The surface this nanobody covers on an N-6 DNA methylase from Serratia has a methionine-rich helical face, with a short strand beside it and loops around the rim. Every structure and outcome here is computed, so the verdicts reflect predicted interfaces rather than measured affinities.

The target, possibly one domain of the enzyme: MAFMSLELGDKHRGQFFTPWSVASMMAKLQFTGLEQRLLTQPFVTISEPACGAGAMMIAAAAEIQALGYMPSRHMWVSCVDIDVVAMSMAYIQLSSLGIPGEVVLGNALAYERRLVMCTPMHWLEQWPLRLQTLR

The starting nanobody: EVQLVESGGGLVQAGGSLRLSCAASGFPVSYATSTWYRQAPGKEREWVAAIDINGDTEYADSVKGRFTISRDNSKNTVYLQMNSLKPEDTAVYYCNVRLKFFISGRPDYWGQGTQVTVSS

Predicted structure:
Amino acid sequence: MAFMSLELGDKHRGQFFTPWSVASMMAKLQFTGLEQRLLTQPFVTISEPACGAGAMMIAAAAEIQALGYMPSRHMWVSCVDIDVVAMSMAYIQLSSLGIPGEVVLGNALAYERRLVMCTPMHWLEQWPLRLQTLR
Amino acid sequence: EVQLVESGGGLVQAGGSLRLSCAASGFPVSYATSTWYRQAPGKEREWVAAIDINGDTEYADSVKGRFTISRDNSKNTVYLQMNSLKPEDTAVYYCNVRLKFFISGRPDYWGQGTQVTVSS
Repeated sequence: MAFMSLELGDKHRGQFFTPWSVASMMAKLQFTGLEQRLLTQPFVTISEPACGAGAMMIAAAAEIQALGYMPSRHMWVSCVDIDVVAMSMAYIQLSSLGIPGEVVLGNALAYERRLVMCTPMHWLEQWPLRLQTLR
Repeated sequence: EVQLVESGGGLVQAGGSLRLSCAASGFPVSYATSTWYRQAPGKEREWVAAIDINGDTEYADSVKGRFTISRDNSKNTVYLQMNSLKPEDTAVYYCNVRLKFFISGRPDYWGQGTQVTVSS
């Protein structure tokens, strides 16, 4: 709650906190057919170039878990936001939930990456090695 | 289910104007990047204009100053206002949507296109 009082969300109204109903709906849309993808590929990668506090990625992890998979091993996330408060909240939430990935302070449109913070599960499940298999 | 329905195309004389609409259902357009593409016969599909989640716009050099992309969240619709039309603008115009987050290997959403024909 304190972070909401210090900023008007992110600089573009509502981007800071995506409502759960929208996040859940978008996760379901994007994961149509995921079971068949994971029969032939070990994981999927997920990008969110203006991630806010990370609600979309949390909904994505919940959906993967509901489908019977493990977020720690079957998804990897790359979240970017220009707002340091949003980036920090996303990092804390993704880290606490065991979601592997990176949270980047920067501007995705300009391909700017000022600070990159990888979640603990990124290291614990050896994601730097696993990501090389996408080549 | 996501659906994109383009409308507003037609035949217009050079120098005229048209407004294309891309009506979206199944998701709110404020949570997606929307892009207009066009394809003339015998040519590759070309990027025309985009409006991102933040409302920031970009234009191809060939249309800058003549075309304006906009979004009306209350109608869940993206528009392309095309002014000072030239015969070179003749093409099928397509609406494309990329949701706020995207997963590897999953394609964007496309409409079926609307024909714009500019006569000299």

Numbering runs sequentially along each chain, with no antibody scheme. The binder's CDR3 loop lies along the target's strand around Thr45 and Ser47, while CDR1 rests on the helix carrying Val22 and Met26. Each variant is compared with the parent, the best design up to that point.

We begin with G105W in CDR3, where the binder's glycine only grazes the target's Arg37. The substitution is expected to help, and this variant becomes the parent. Tryptophan lies against the target's Leu34, Arg37 and Val44, and the binder's Tyr109 gains a hydrogen bond to Gln30, though Ser104 gives one up. In this setting, the extra buried surface probably outweighs the loss.

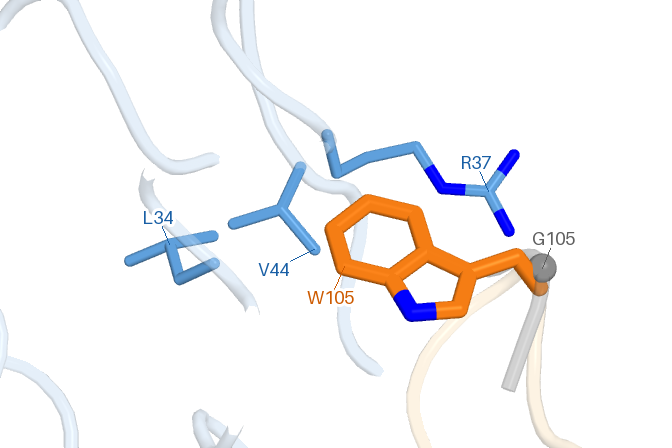
G105W beside the target's Leu34, Arg37 and Val44, with the old side chain in gray, the new one in orange and target residues in blue. Each close-up shows one of several predicted models, with close polar atoms joined by dashes; the discussion ignores those that don't recur across predictions.

Next come F102I and R106K, both in CDR3. Phe102 pairs backbones with the target's Ser47 and leans on Pro49, while Arg106 hydrogen-bonds to the backbone of Leu29, Gln30 and Thr32. The variant is predicted to bind worse and is dropped. Isoleucine keeps only the backbone pairing, and lysine merely rests against Gln30. Either loss could contribute.

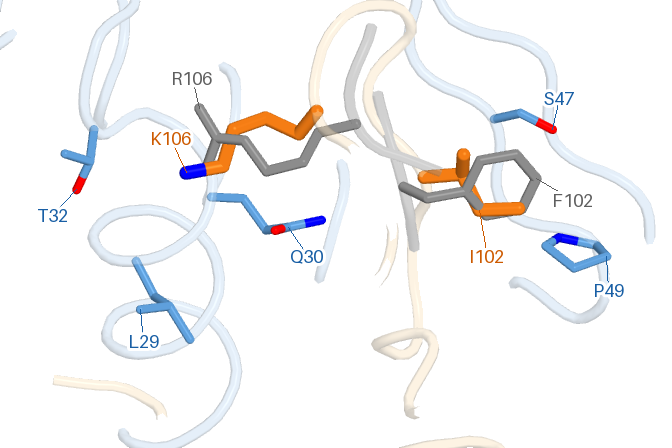
F102I and R106K with the target's Leu29, Gln30, Thr32, Ser47 and Pro49.

Y31H in CDR1 is combined with F101R. Tyr31 touches the target's Thr18, Val22 and Met56, and Phe101 sits in a largely hydrophobic pocket lined by Met26, Ala27, Ile46, Met56 and Met57. Together they are expected to hurt badly, and no reliable pose emerges. Burying a charge in that pocket is a plausible cause, though the histidine may share the blame.

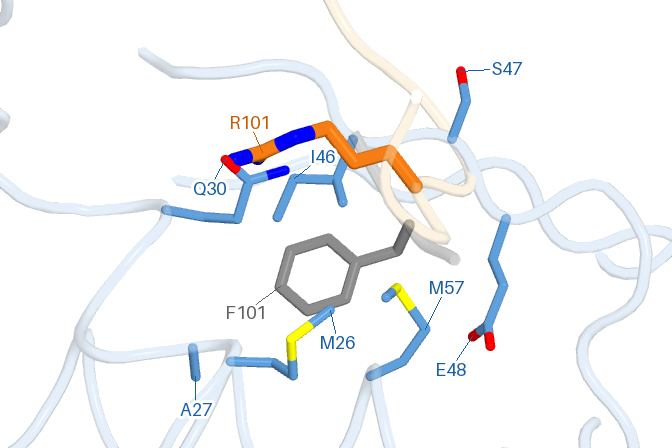
F101R, laid onto the parent's pose, among the target's Met26, Ala27, Ile46 and Met57.

F101L, F102I and I103V change three neighbors at once. Phe101 fills the pocket and reaches the target's Glu48, Phe102 lies on Ser47 and Pro49, and Ile103 touches Gln30, Phe31, Val44 and Ile46. Predicted binding is better, so all three are carried forward. Leucine keeps the pocket contacts apart from Glu48, isoleucine holds the Ser47 pairing and touches Pro49, and valine stays on Gln30 and Phe31. The binder's Ser104 also recovers its hydrogen bond. Smaller hydrophobic side chains may let the loop settle, but no single substitution can take the credit.

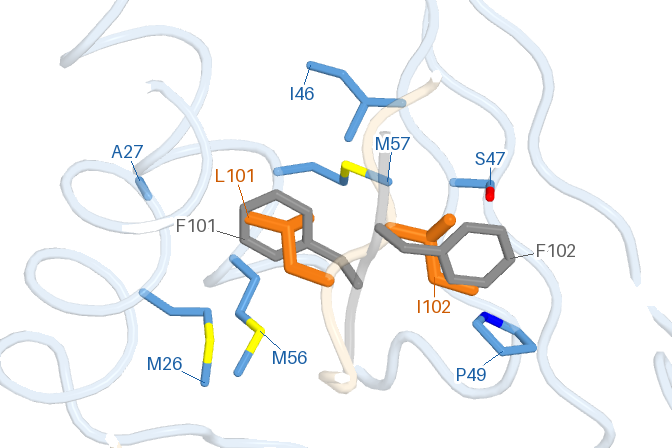
F101L and F102I near the target's Met26, Ile46, Ser47, Pro49 and Met56.

Another variant joins F27T and Y31H in CDR1 to S104V. Phe27 only brushes the target's Leu29, Tyr31 covers Thr18, Val22 and Met56, and Ser104 hydrogen-bonds to the backbone of Thr45 through both its own backbone and its hydroxyl. This design is predicted to bind far worse, with no trustworthy placement on the target. Valine lacks the hydroxyl and histidine is smaller and more polar than tyrosine, so there are several suspects.

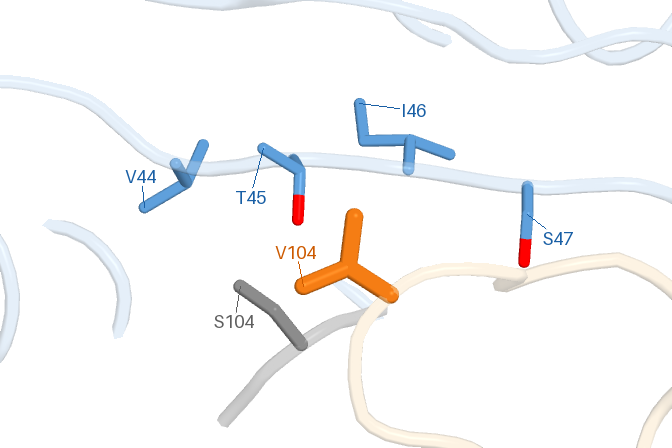
S104V, laid onto the parent's pose, beside the target's Val44, Thr45, Ile46 and Ser47.

Y109R replaces a CDR3 tyrosine that hydrogen-bonds to the target's Gln30. Predicted binding is essentially unchanged, and the parent stays. Arginine also bonds to Gln30, which suggests that either long hydrogen-bond donor can do the job.

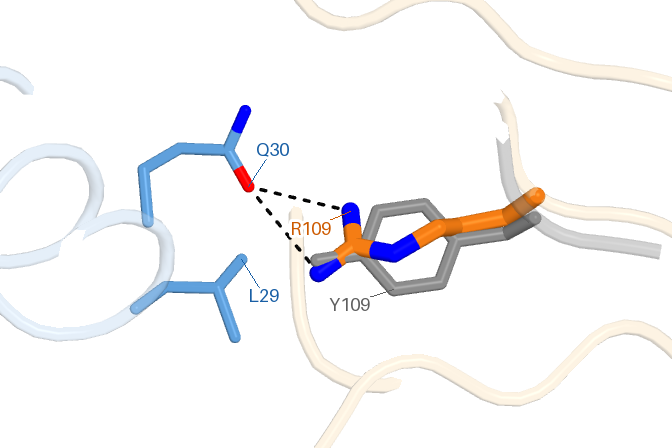
Y109R next to the target's Leu29 and Gln30.

R106K now appears alone. In this parent, Arg106 rests on the target's Thr32 and bonds to the backbone of Gln30 and Thr32. The substitution is expected to help and is kept. Lysine lies against Gln30 and bonds to the Leu29 backbone and to Thr32, while the binder's Trp105 gains a bond to the Thr32 backbone. Its slimmer tip may suit this rim better. Since it made none of these bonds alongside F102I earlier, its value seems to depend on the surrounding loop.

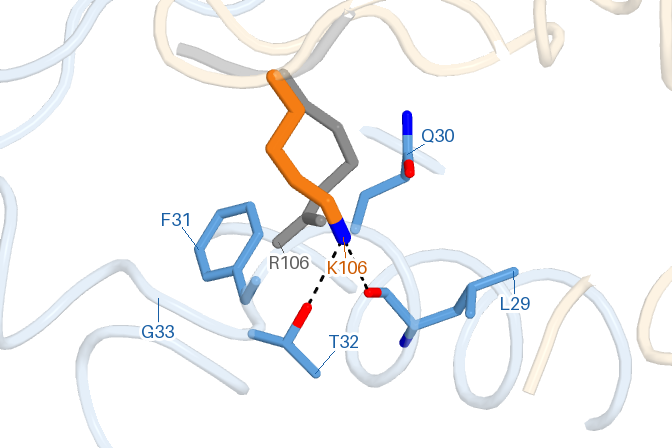
R106K with the target's Leu29, Gln30, Phe31, Thr32 and Gly33.

Over in CDR2, I53L alters a residue that has no lasting contact with the target. The variant is predicted to bind about as well as the parent and is not adopted. Leucine makes no steady contact either, which likely explains the tie.

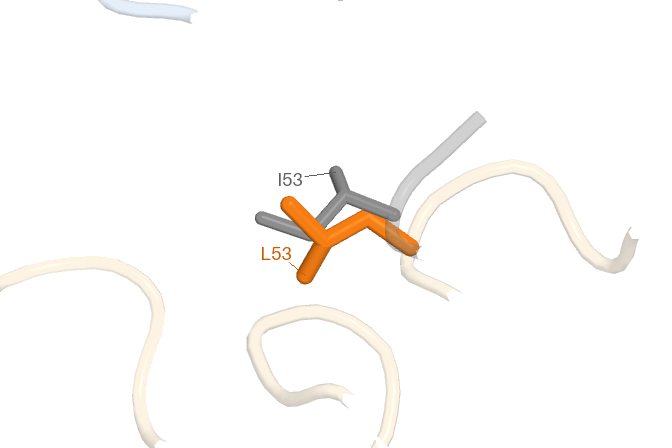
I53L, with no target residue near enough to draw.

L101V is paired with K106G. Leu101 occupies the target's methionine-lined pocket, and Lys106 engages Leu29, Gln30 and Thr32. The pair is expected to hurt severely, and the complex cannot be modelled with confidence. Valine is shorter and branches close to the backbone, so it may fit the pocket poorly, while glycine removes the side chain that held the rim.

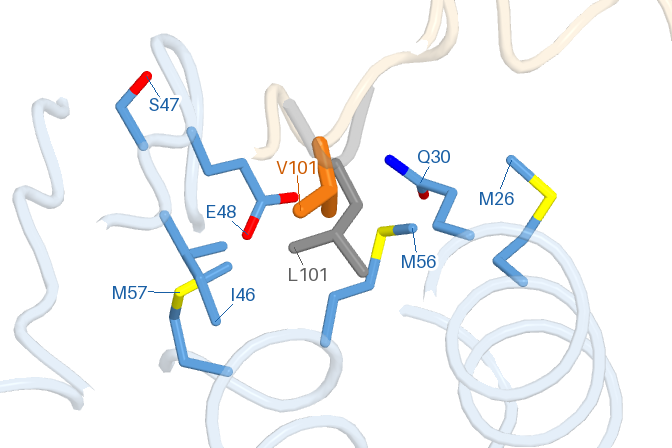
L101V among the target's Met26, Gln30, Ile46, Met56 and Met57.

K100N and S104Q change two polar CDR3 residues. Lys100 forms a salt bridge with the target's Glu48, lies on Met56 and bonds to the Ala50 backbone, and Ser104 pairs with Thr45. Binding is predicted to be worse. Asparagine keeps the Ala50 bond and touches Pro49 but cannot make the salt bridge. Glutamine still bonds to Thr45, yet the backbone-to-backbone pairing is gone. Both losses probably loosen the loop.

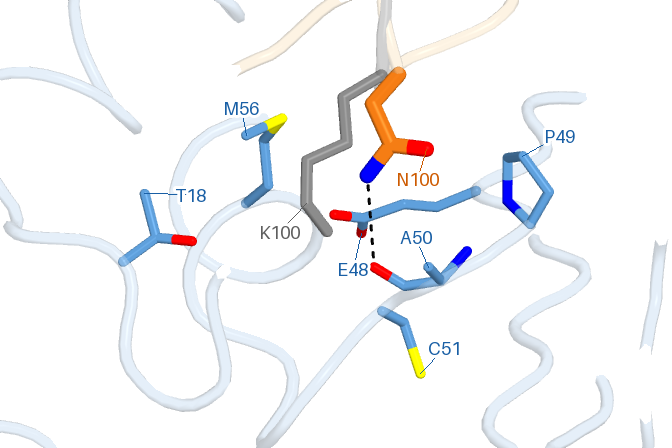
K100N near the target's Glu48, Pro49, Ala50 and Met56.

G26T in CDR1 arrives with V103K and Y109E. The binder's Gly26 skims the target's Met25 and Leu29, Val103 nestles against Gln30, Phe31 and Ile46, and Tyr109 bonds to Gln30. The result is predicted to bind much worse and has no dependable pose. A charged lysine against Phe31 and Ile46 looks unfavorable, although it is not tested apart from the other two.

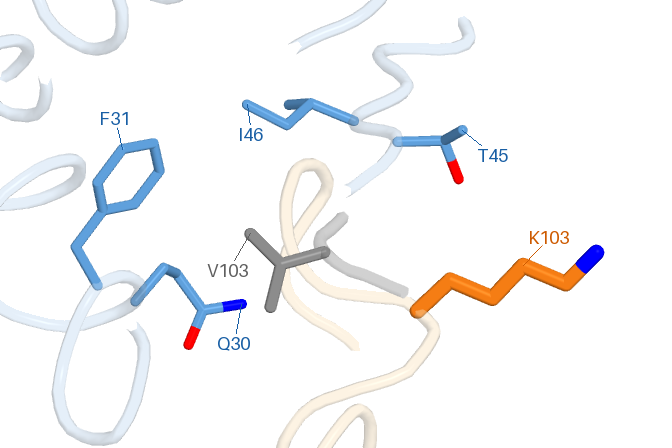
V103K, laid onto the parent's pose, with the target's Gln30, Phe31, Thr45 and Ile46.

I102T and S104G both fall along the target's strand, where Ile102 pairs with Ser47 and touches Pro49, and Ser104 holds Thr45. They are expected to hurt a great deal. Both backbone pairings survive, but the Pro49 contact and the serine's hydroxyl bond and packing disappear. Backbone pairing alone appears insufficient, and glycine may also make the loop too flexible.

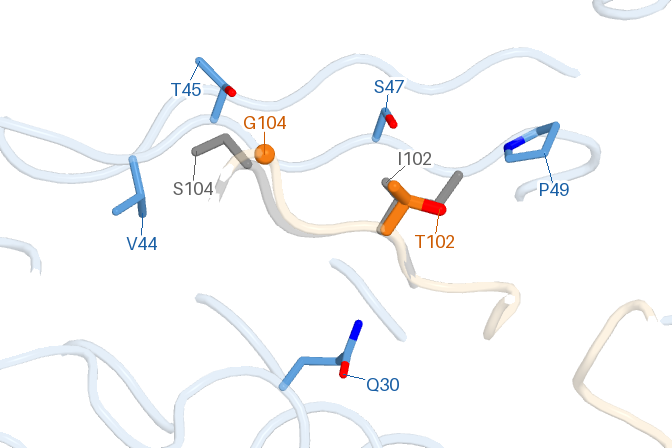
I102T and S104G along the target's Val44, Thr45, Ser47 and Pro49.

K100R, S104G and K106H alter the binder's salt bridge to Glu48, its hold on Thr45 and its bonds to Leu29 and Thr32, respectively. Far worse binding is predicted, and the pose is too uncertain to read. Arginine preserves the charge at position 100, so its bulk may be the problem, or the damage may come from the other two substitutions.

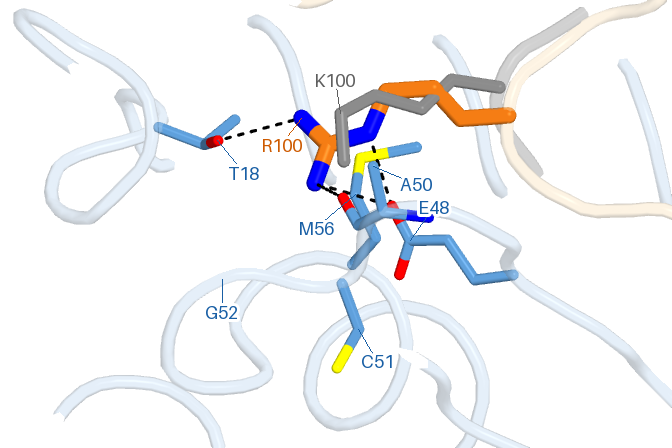
K100R near the target's Thr18, Glu48, Ala50 and Met56.

Y31L tests the CDR1 tyrosine on its own, a residue that spans the target's Thr18, Val22 and Met56. This variant is predicted to bind worse. Leucine keeps Val22 and Met56 and adds Met26, but no longer reaches Thr18. The patch seems to favor the reach and flat face of tyrosine.

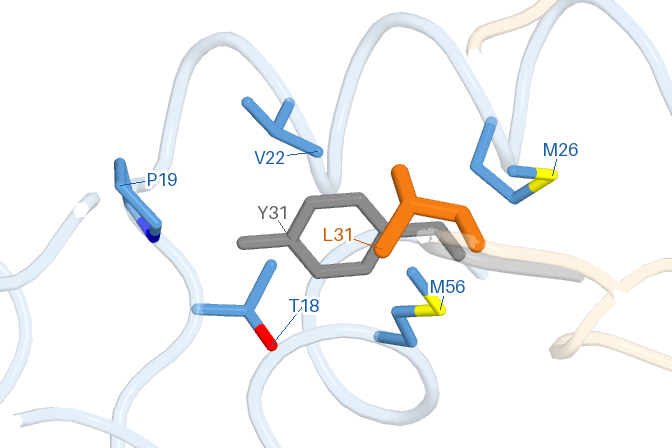
Y31L with the target's Thr18, Pro19, Val22, Met26 and Met56.

I102L is combined with W105G, a return to the original glycine. Ile102 pairs with the target's Ser47 and touches Pro49, while Trp105 covers Phe31, Gly33, Leu34, Arg37 and Val44 and bonds to Thr32. The combination is expected to help and becomes the parent. Leucine keeps just the backbone pairing, and glycine hardly meets Arg37. Elsewhere, the binder's Tyr31 gains Met26, Val103 gains Val44 and Ser104 bonds to Arg37, while Leu101 and Lys106 shed some contacts. The loop may have reseated, but the contacts do not clearly explain the gain.

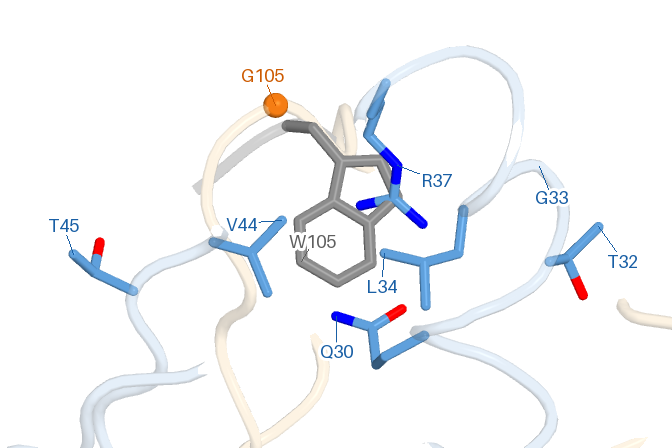
W105G beside the target's Thr32, Gly33, Leu34, Arg37 and Val44.

I53L is tried in this new background, where the CDR2 isoleucine just brushes the target's Gln15. It is expected neither to help nor to hurt, so the parent stands. Leucine grazes Pro49 instead, apparently too lightly to matter.

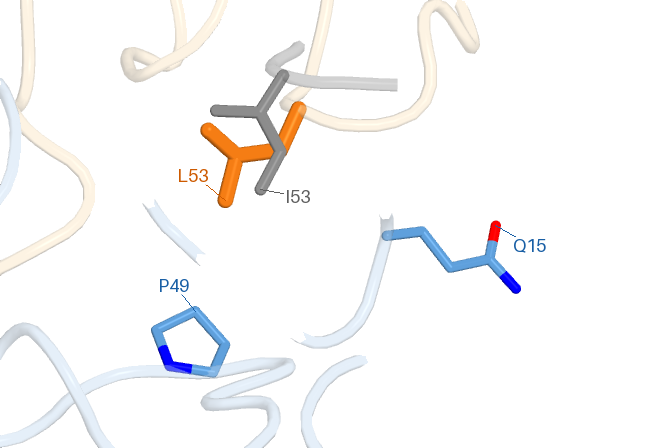
I53L near the target's Gln15 and Pro49.

Y31F, L101V and S104R come together. Tyr31 touches the target's Gln15, Thr18, Val22, Met26 and Met56, Leu101 sits against Met26, Ala27, Ile46 and Met56, and Ser104 bonds to Arg37 and Thr45. The variant is predicted to bind far worse. Phenylalanine loses Gln15, and valine trades Met26, Ala27 and Ile46 for Gln30, Glu48 and Met57. Arginine keeps the backbone pairing with Thr45 and touches Leu134, but loses the serine's other bonds. A poorly filled pocket and a weaker hold on the strand are both plausible causes.

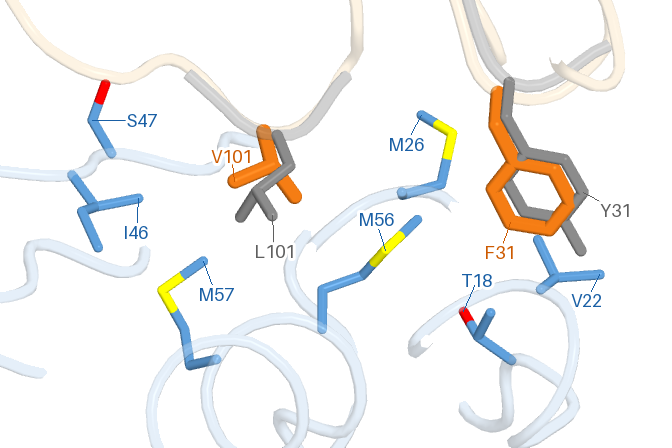
L101V and Y31F among the target's Thr18, Val22, Met26, Ile46 and Met56.

The best design overall is the variant made with I102L and W105G. It differs from the start by F101L, F102L, I103V and R106K, has a confidently modelled interface and is predicted to bind far better.

Its sequence: EVQLVESGGGLVQAGGSLRLSCAASGFPVSYATSTWYRQAPGKEREWVAAIDINGDTEYADSVKGRFTISRDNSKNTVYLQMNSLKPEDTAVYYCNVRLKLLVSGKPDYWGQGTQVTVSS

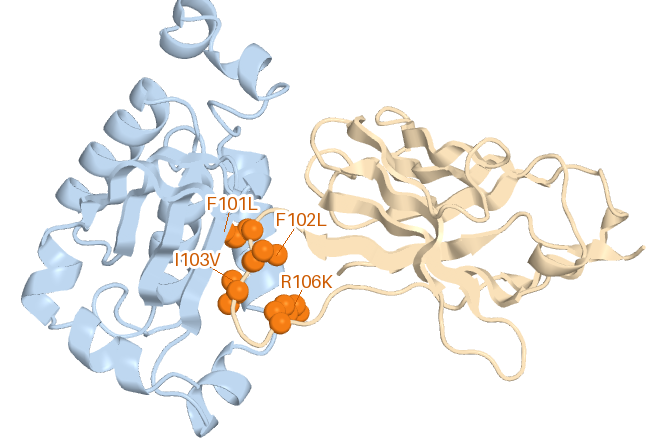
The final complex, with the target in pale blue, the binder in pale orange and side chains that differ from the start as orange spheres.

On this target, the predictions favor a CDR3 that pairs its backbone with the strand, through binder positions 102 and 104 to the target's Ser47 and Thr45. Leucine at 101 suits the pocket around Met26, Ile46 and Met56, with a hydrophobic residue at 102 and valine at 103 against Phe31. The best designs keep Lys100 for the Glu48 salt bridge and the small hydroxyl of Ser104, although neither is tested alone. Single substitutions favor tyrosine over leucine at 31, across Thr18 and Val22, and lysine over arginine at 106, near Gln30. Position 105 takes tryptophan or glycine depending on its neighbors, while 53 and 109 tolerate the single swaps tried.

Judging from variants with several substitutions, the predictions disfavor charges at 101 or 103, valine at 101, histidine at 31, and replacing Lys100 or Ser104.